# A minibinder against a Pseudoclavibacter GGDEF domain-containing protein

Target sequence: MLFDKHPAAAVIGVDASAAQTRRQLAWRLDSAIETAIELSSRLPKLHHLIVVLDNHALPSRLVLRCADQAAHRIHEQVAREHGDYVVVTFLAVTDAVDPTMLAERLHDRIVQAPASDVATALSWDEVEHGSIAQAAINDYL

Starting binder, 87 residues: MKLSIPEDSILSKLAKKMKPDHLKLIPFHLKDGNVIVGEFDKPMNINGKEIKVPKKLYKLDPKDSKLKEVEIKSIKYEDGIIHIEVK

The two are predicted to dock like this:
Amino acid sequence: MLFDKHPAAAVIGVDASAAQTRRQLAWRLDSAIETAIELSSRLPKLHHLIVVLDNHALPSRLVLRCADQAAHRIHEQVAREHGDYVVVTFLAVTDAVDPTMLAERLHDRIVQAPASDVATALSWDEVEHGSIAQAAINDYL
Amino acid sequence: MKLSIPEDSILSKLAKKMKPDHLKLIPFHLKDGNVIVGEFDKPMNINGKEIKVPKKLYKLDPKDSKLKEVEIKSIKYEDGIIHIEVK
């Protein structure tokens, strides 16, 4: 089922809500990175990989810094190992986020053509009133 | 192995909102270092309530870093929690 279809986008949920330290977050992110790379090796038409990261126990700046490093690692390793171009987006969320609006923002991202070699990490606050694409542009500059 | 997935978590709520044909939500359970990847697109009716449960679950094998399908033995829903027993 998962590996018999060739989707252009994959959304991965990472439950890091129990992570209380940077090390505990890093451990979950390392597992997510390994899984994302394995998924991309099995999904040859993949253009978008979005990781929805659930954590609010740690400071947002720390979470985003770790997620940004994870996004770059996935993007670079997929390019190196498979020669593929995959846009990697981490989106940090909490259980206070409106799930209907979250799904809308993800769908809008998924249908976009890959615009550039982008690996980014965004907070929900950066996306809530606009789009993932605009937030990624703003975060770049 | 037994998994407990709160129905009211943001990842569970997101899985209910996403279209099954265009997008796969693959939630992880990373509490003890195990990675379990699932597709939350199978509806089930339990006591007149429709819930979305995993259709398939995969675990990342640490020996070769490959996703291996795990067998779902049972799924139960109890007081807002989805209980999944796997082999």

The site on the target, a GGDEF domain-containing protein from Pseudoclavibacter, had two main parts. In the starting complex, Ile10, Leu11 and Leu14 of the binder's helix lay against a largely nonpolar patch that included target Val52, Pro99, Leu102 and Leu106. The binder's strands met the target's N-terminal Leu2 and Phe3 and a helix bearing Ser31, Glu34 and Glu38.

All complexes described here were modelled, and the binding outcomes are predictions drawn from them rather than measurements. Each candidate carried a change to the binder and was compared with the reference, the best design up to that point.

## His22 to Ile

Changing His22 to Ile made the modelled interaction much stronger, and this candidate became the reference. The histidine, in a loop, had made no lasting contact, whereas isoleucine rested against target Ala10 and Ile110. Binder Leu23 gained a backbone hydrogen bond with target Ala9, as did binder Lys19 with target His107, and binder Pro27 met target Ile12. A nonpolar anchor probably helped seat this whole segment along the target's strand.

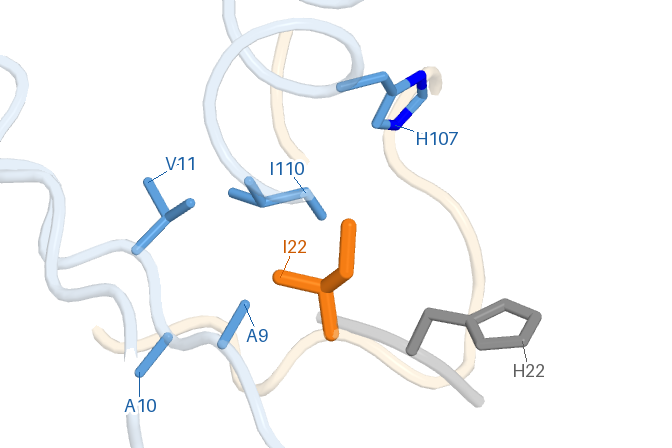
His22 to Ile, with the old binder laid onto the new pose, the old side chain gray, the new one orange, and target residues including Ala10 and Ile110 blue. Only one of the repeated predictions is pictured each time, with dashes for its possible hydrogen bonds; the text goes by what most predictions agree on, which may be fewer bonds.

## Leu60 to Phe

The candidate carrying Leu60 to Phe underperformed the reference by a wide margin in silico. Leucine, on the binder's fourth strand, had touched target Ser31 and Glu34; phenylalanine touched Glu38 instead. The rigid ring may have been unable to occupy leucine's place against the helix.

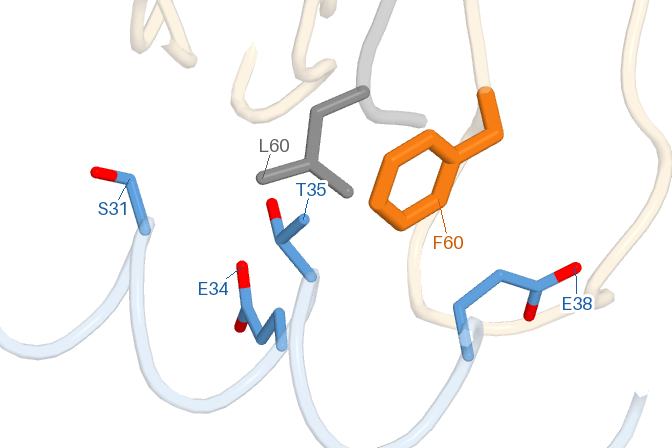
Leu60 to Phe beside target Ser31, Glu34, Thr35 and Glu38.

## His29 to Ile

With His29 changed to Ile, the modelled interaction weakened. In the reference, this second-strand histidine lay against target Trp27, Arg28 and Ser31 and formed a hydrogen bond to the serine. Isoleucine kept the same neighbours but had no polar group to preserve the bond, a likely source of the loss.

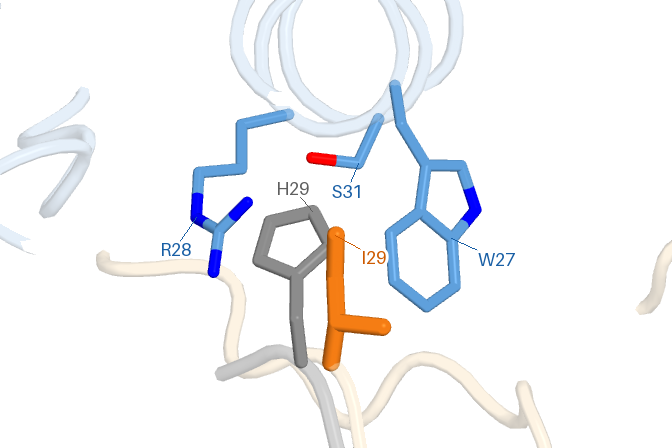
His29 to Ile with target Trp27, Arg28 and Ser31.

## Ser65 to Thr

Ser65 to Thr left the modelled interaction essentially unchanged, so serine was retained. Either residue, sitting on the fifth strand, contacted target Glu34. Threonine preserved the hydroxyl, and its extra methyl group found no new partner.

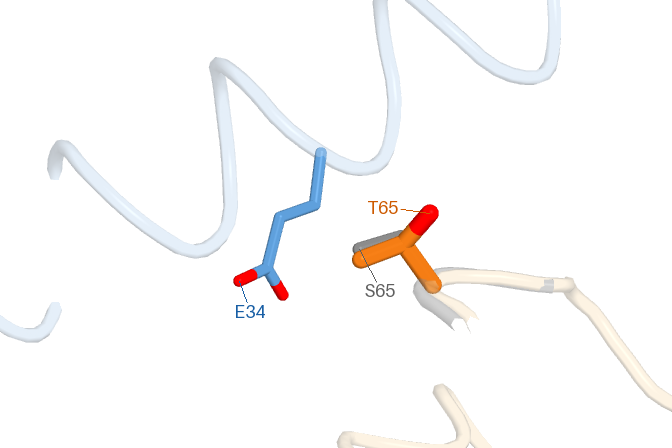
Ser65 to Thr next to target Glu34.

## Leu14 to Trp

In silico, Leu14 to Trp performed about as well as the reference and was not adopted. The larger helix residue reached target Val11 and Pro99, kept Val52, Leu102 and Leu106, and gave up Ala103. Meanwhile, binder Ile10 lost target Val93, Val97 and Leu102. What the indole gained seems to have come at its neighbour's expense.

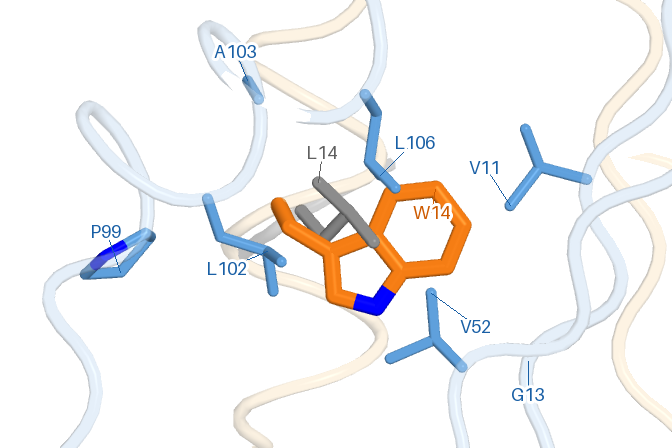
Leu14 to Trp among target Val11, Val52, Pro99, Leu102 and Leu106.

## Tyr58 to Trp

Tyr58 to Trp outperformed the reference in silico and was carried forward. On the fourth strand, tyrosine had touched target Leu2 and hydrogen-bonded to its backbone. Tryptophan lay against target Phe3 instead, where its broad aromatic face plausibly repaid the lost bond. Elsewhere, binder Leu23 gained target Pro7, while binder Ile10 lost target Val93.

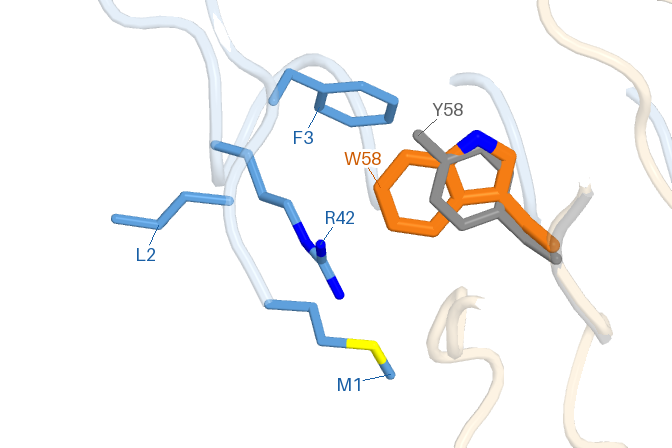
Tyr58 to Trp near target Met1, Leu2, Phe3 and Arg42.

## Glu39 to Arg

The modelled interaction became much weaker when Glu39 was changed to Arg. Glutamate, on the third strand, had only grazed target Phe3. Arginine made fuller contact with it, while binder Ile22 lost target Ala10. These small shifts did not account for so large a decline, though the charge reversal may have contributed.

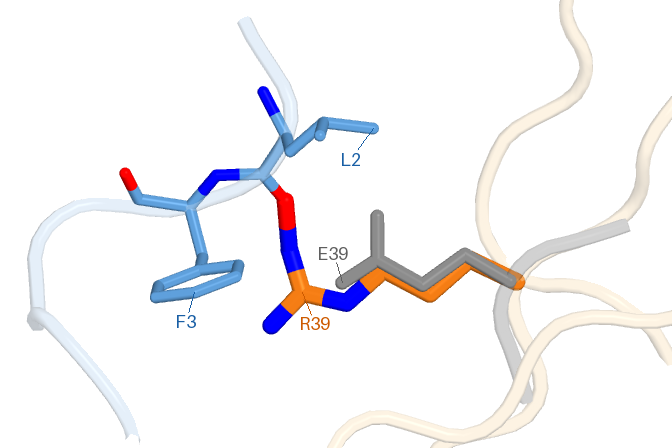
Glu39 to Arg beside target Leu2 and Phe3.

## Leu67 to Arg

Leu67 to Arg underperformed severely in silico. The fifth-strand leucine had rested on target Glu38, with backbone hydrogen bonds to Glu38 and Arg42. Arginine touched both residues but lost those bonds and brought its positive charge close to target Arg42. Repulsion may have added to the cost, which new contacts elsewhere did not offset.

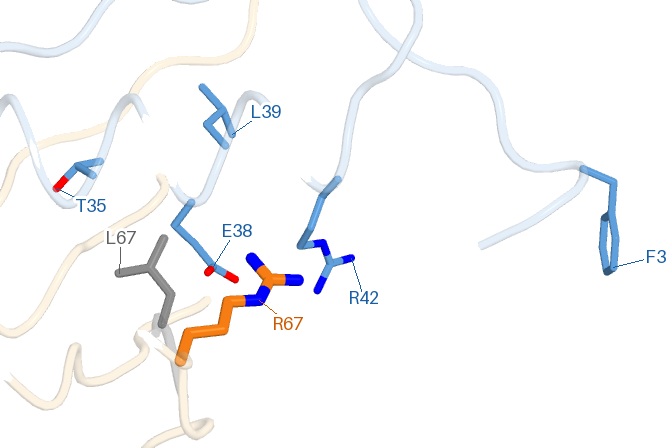
Leu67 to Arg with target Phe3, Glu38, Leu39 and Arg42.

## Leu67 to Val

Changing Leu67 to Val also weakened the modelled interaction greatly. Valine contacted target Glu38 and Arg42, but the backbone hydrogen bonds again disappeared. Because valine is uncharged, repulsion could not explain both results. More likely, leucine's length and shape held the backbone where it could bond.

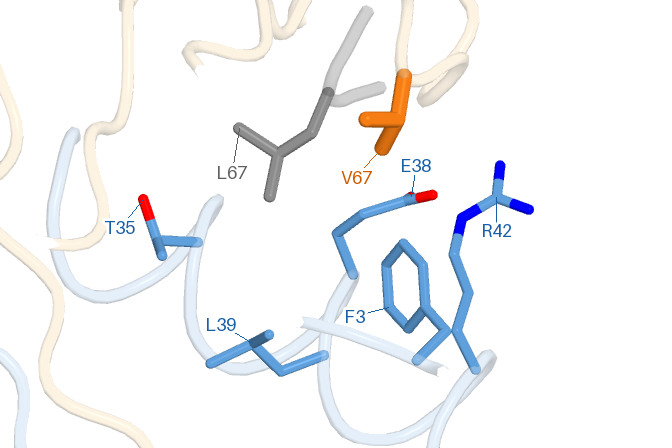
Leu67 to Val with target Thr35, Glu38, Leu39 and Arg42.

## His29 to Met

The His29 to Met candidate fell far short of the reference in silico. Methionine kept only target Trp27, losing Arg28 and both the contact and the hydrogen bond with Ser31. Binder Leu60 also parted from that serine, although binder Val35 reached it. A flexible nonpolar chain appeared to be a poor substitute for the polar ring.

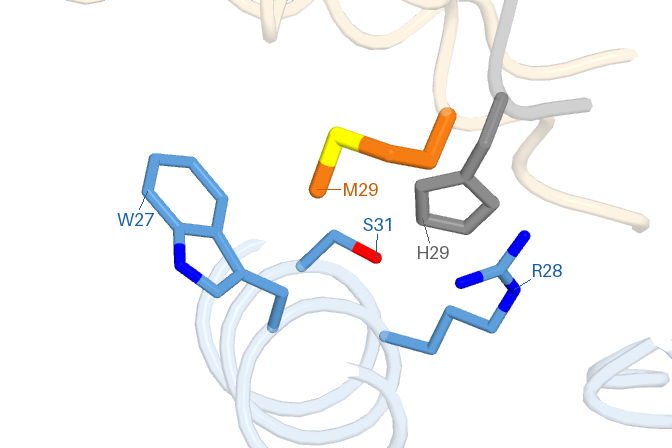
His29 to Met beside target Trp27, Arg28 and Ser31.

## Leu23 to Lys

Leu23 to Lys gave a weaker modelled interaction. This second-strand position kept its backbone pairing with target Ala9 and Val11 and its contacts with Pro7 and Ala10, but exchanged Leu39 for Leu43. Binder Trp58 lost target Phe3, and binder Lys66 lost its salt bridge to target Glu38. The nonpolar surroundings probably suited leucine better than a charged amine.

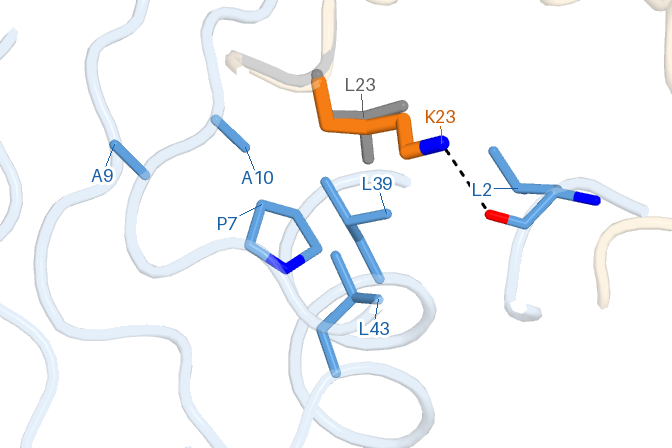
Leu23 to Lys among target Pro7, Ala9, Ala10, Leu39 and Leu43.

## Leu14 to Trp, with Trp58 present

Tried on the reference that now carried Trp58, Leu14 to Trp underperformed in silico. Tryptophan again added target Val11 and Pro99 and lost Ala103. This time binder Ile10 lost target Asp95 and Leu102, and binder Leu11 lost target Val52. Both attempts suggested crowding of the helix neighbours, though the contacts did not clearly explain why only this one carried a net cost.

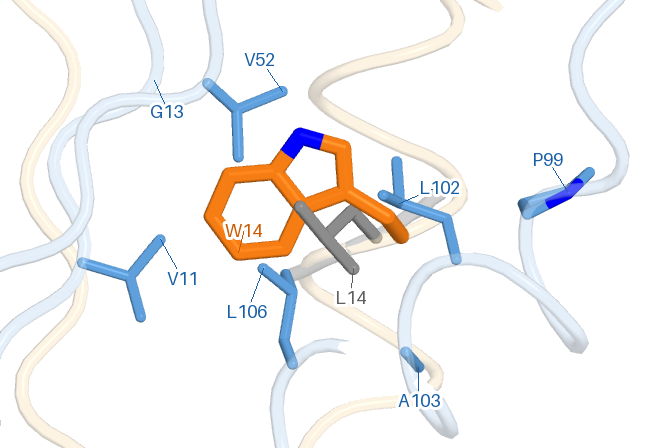
Leu14 to Trp with target Val11, Val52, Pro99, Leu102 and Ala103.

## Leu60 to Phe, with Trp58 present

On the same reference, Leu60 to Phe made the modelled interaction far weaker. The ring kept target Glu34 and reached Thr35 but left Ser31, while binder Val35 and Ser65 lost target Trp27 and Glu34, respectively. Phenylalanine found different partners than before, yet in neither case preserved the contact with Ser31.

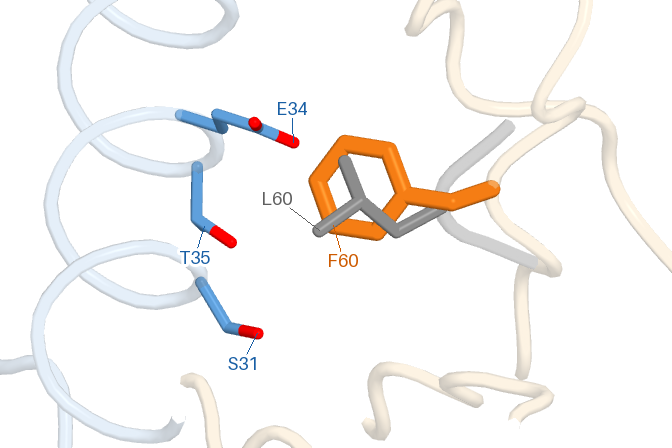
Leu60 to Phe near target Ser31, Glu34 and Thr35.

## Leu60 to Lys

Leu60 to Lys underperformed heavily in silico. Lysine might have paired with target Glu34, but it scarcely brushed that residue and lost Ser31. The salt bridge between binder Lys66 and target Glu38 also disappeared. A close fit seemed to matter more here than complementary charge.

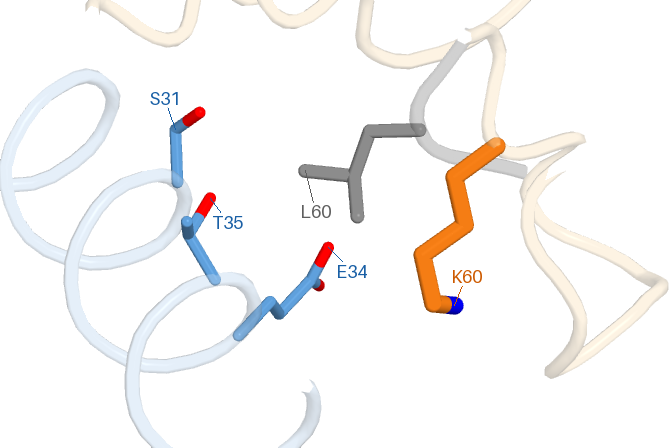
Leu60 to Lys near target Ser31, Glu34 and Thr35.

## Glu69 to Tyr

A weaker modelled interaction followed the change of Glu69 to Tyr. Neither residue at this fifth-strand position made a persistent contact with the target, so the interface offered no explanation.

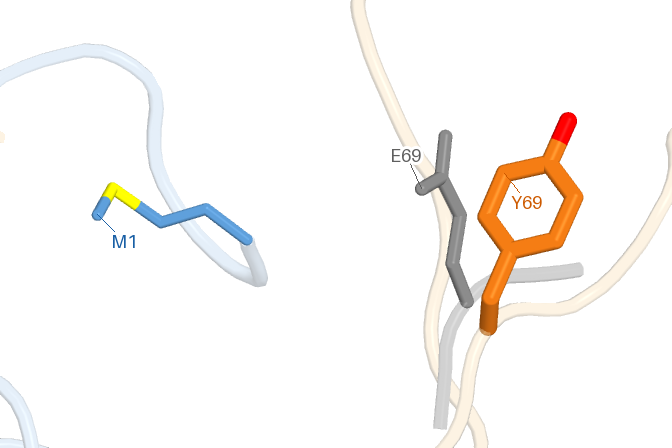
Glu69 to Tyr with target Met1.

## Lys19 to Arg

Lys19 to Arg roughly matched the reference in silico and was not kept. Both loop residues lay against target His107 and made a backbone hydrogen bond to it. Exchanging one long, positive side chain for another apparently left that arrangement undisturbed.

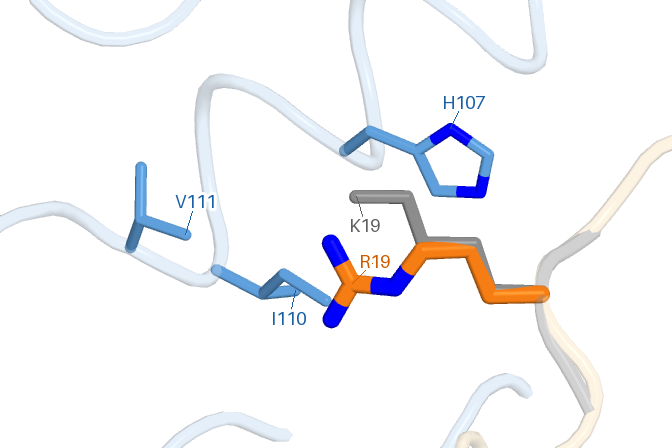
Lys19 to Arg beside target His107, Ile110 and Val111.

## Lys24 to Tyr

The modelled interaction grew stronger with Lys24 to Tyr, and this candidate became the reference. Lysine, on the second strand, had hardly reached target Val11, whereas tyrosine settled against it. Covering that nonpolar side chain with a ring probably helped.

Contacts along the binder's helix also shifted. Ile10 gained a backbone hydrogen bond to target Asp95 and Lys17 reached target Ala103, while Leu11 and Leu14 lost target Val52, so the benefit may not have been wholly local.

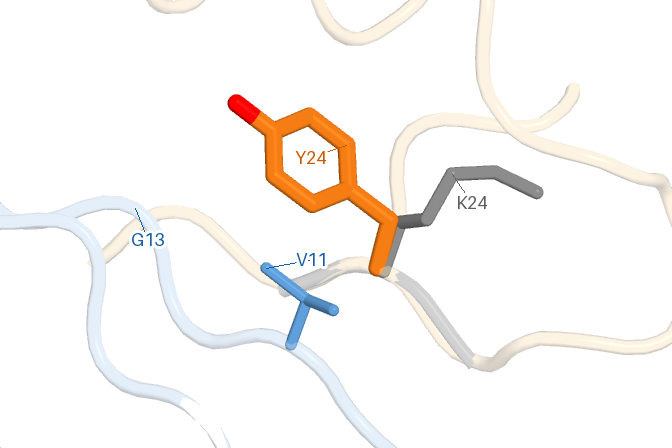
Lys24 to Tyr with target Val11 and Gly13.

## His29 to Ile, with Tyr24 and Trp58 present

Repeated on the new reference, His29 to Ile again underperformed in silico. Isoleucine retained target Trp27, Arg28 and Ser31 as neighbours but lacked the hydrogen bond to Ser31. Binder Leu23 also lost its backbone pairing with target Ala9. Every replacement of His29 had removed the serine bond, supporting the inference that it mattered.

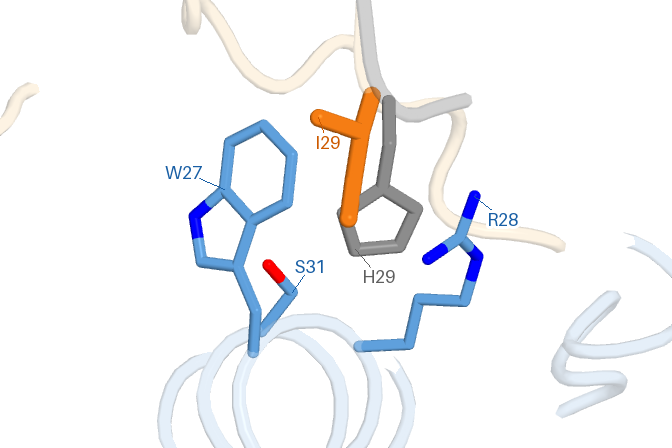
His29 to Ile among target Trp27, Arg28 and Ser31.

## The design with Ile22, Tyr24 and Trp58

The best design combined His22 to Ile, Tyr58 to Trp and Lys24 to Tyr. It far outperformed the starting binder in silico, and its interface was predicted with confidence.

Final sequence: MKLSIPEDSILSKLAKKMKPDILYLIPFHLKDGNVIVGEFDKPMNINGKEIKVPKKLWKLDPKDSKLKEVEIKSIKYEDGIIHIEVK

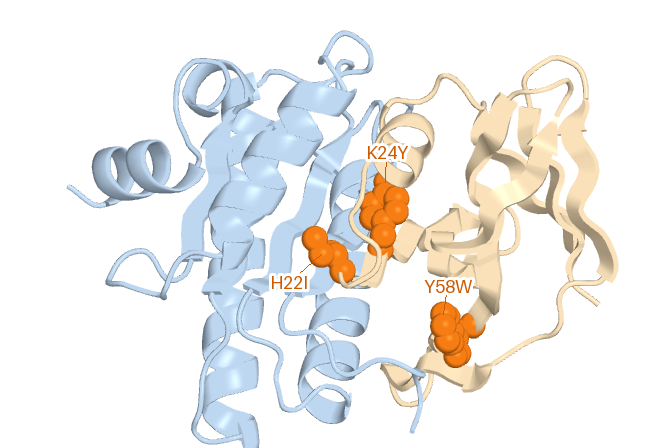
The whole final complex, with the target pale blue, the binder pale orange and the side chains that differ from the start shown as orange spheres.

## What the target wants from a binder

The predictions favored a binder strand paired by its backbone with target Ala9, Val11 and Gly13, with hydrophobic side chains on and beside it. These included isoleucine at binder position 22 against target Ile110, leucine at 23 against target Ala10 and Leu39, and tyrosine at 24 over target Val11. Tryptophan was preferred to tyrosine at binder position 58, beside target Phe3.

Along the target helix from Trp27 to Arg42, the models favored exact shape and preserved hydrogen bonds. Binder His29 supplied a polar ring for target Ser31, Leu60 fitted against target Ser31 and Glu34, and Leu67 kept a backbone bond to target Glu38. On the binder's own helix, aliphatic Ile10 and Leu14 covered the patch around target Leu102, and tryptophan at 14 brought no predicted gain.

The predictions argued against positive side chains at binder positions 23, 39, 60 and 67, nonpolar replacements at 29, phenylalanine at 60, valine at 67 and tyrosine at 69. They favored adding hydrophobic surface where it could meet nonpolar target residues, while leaving the closely fitted positions intact.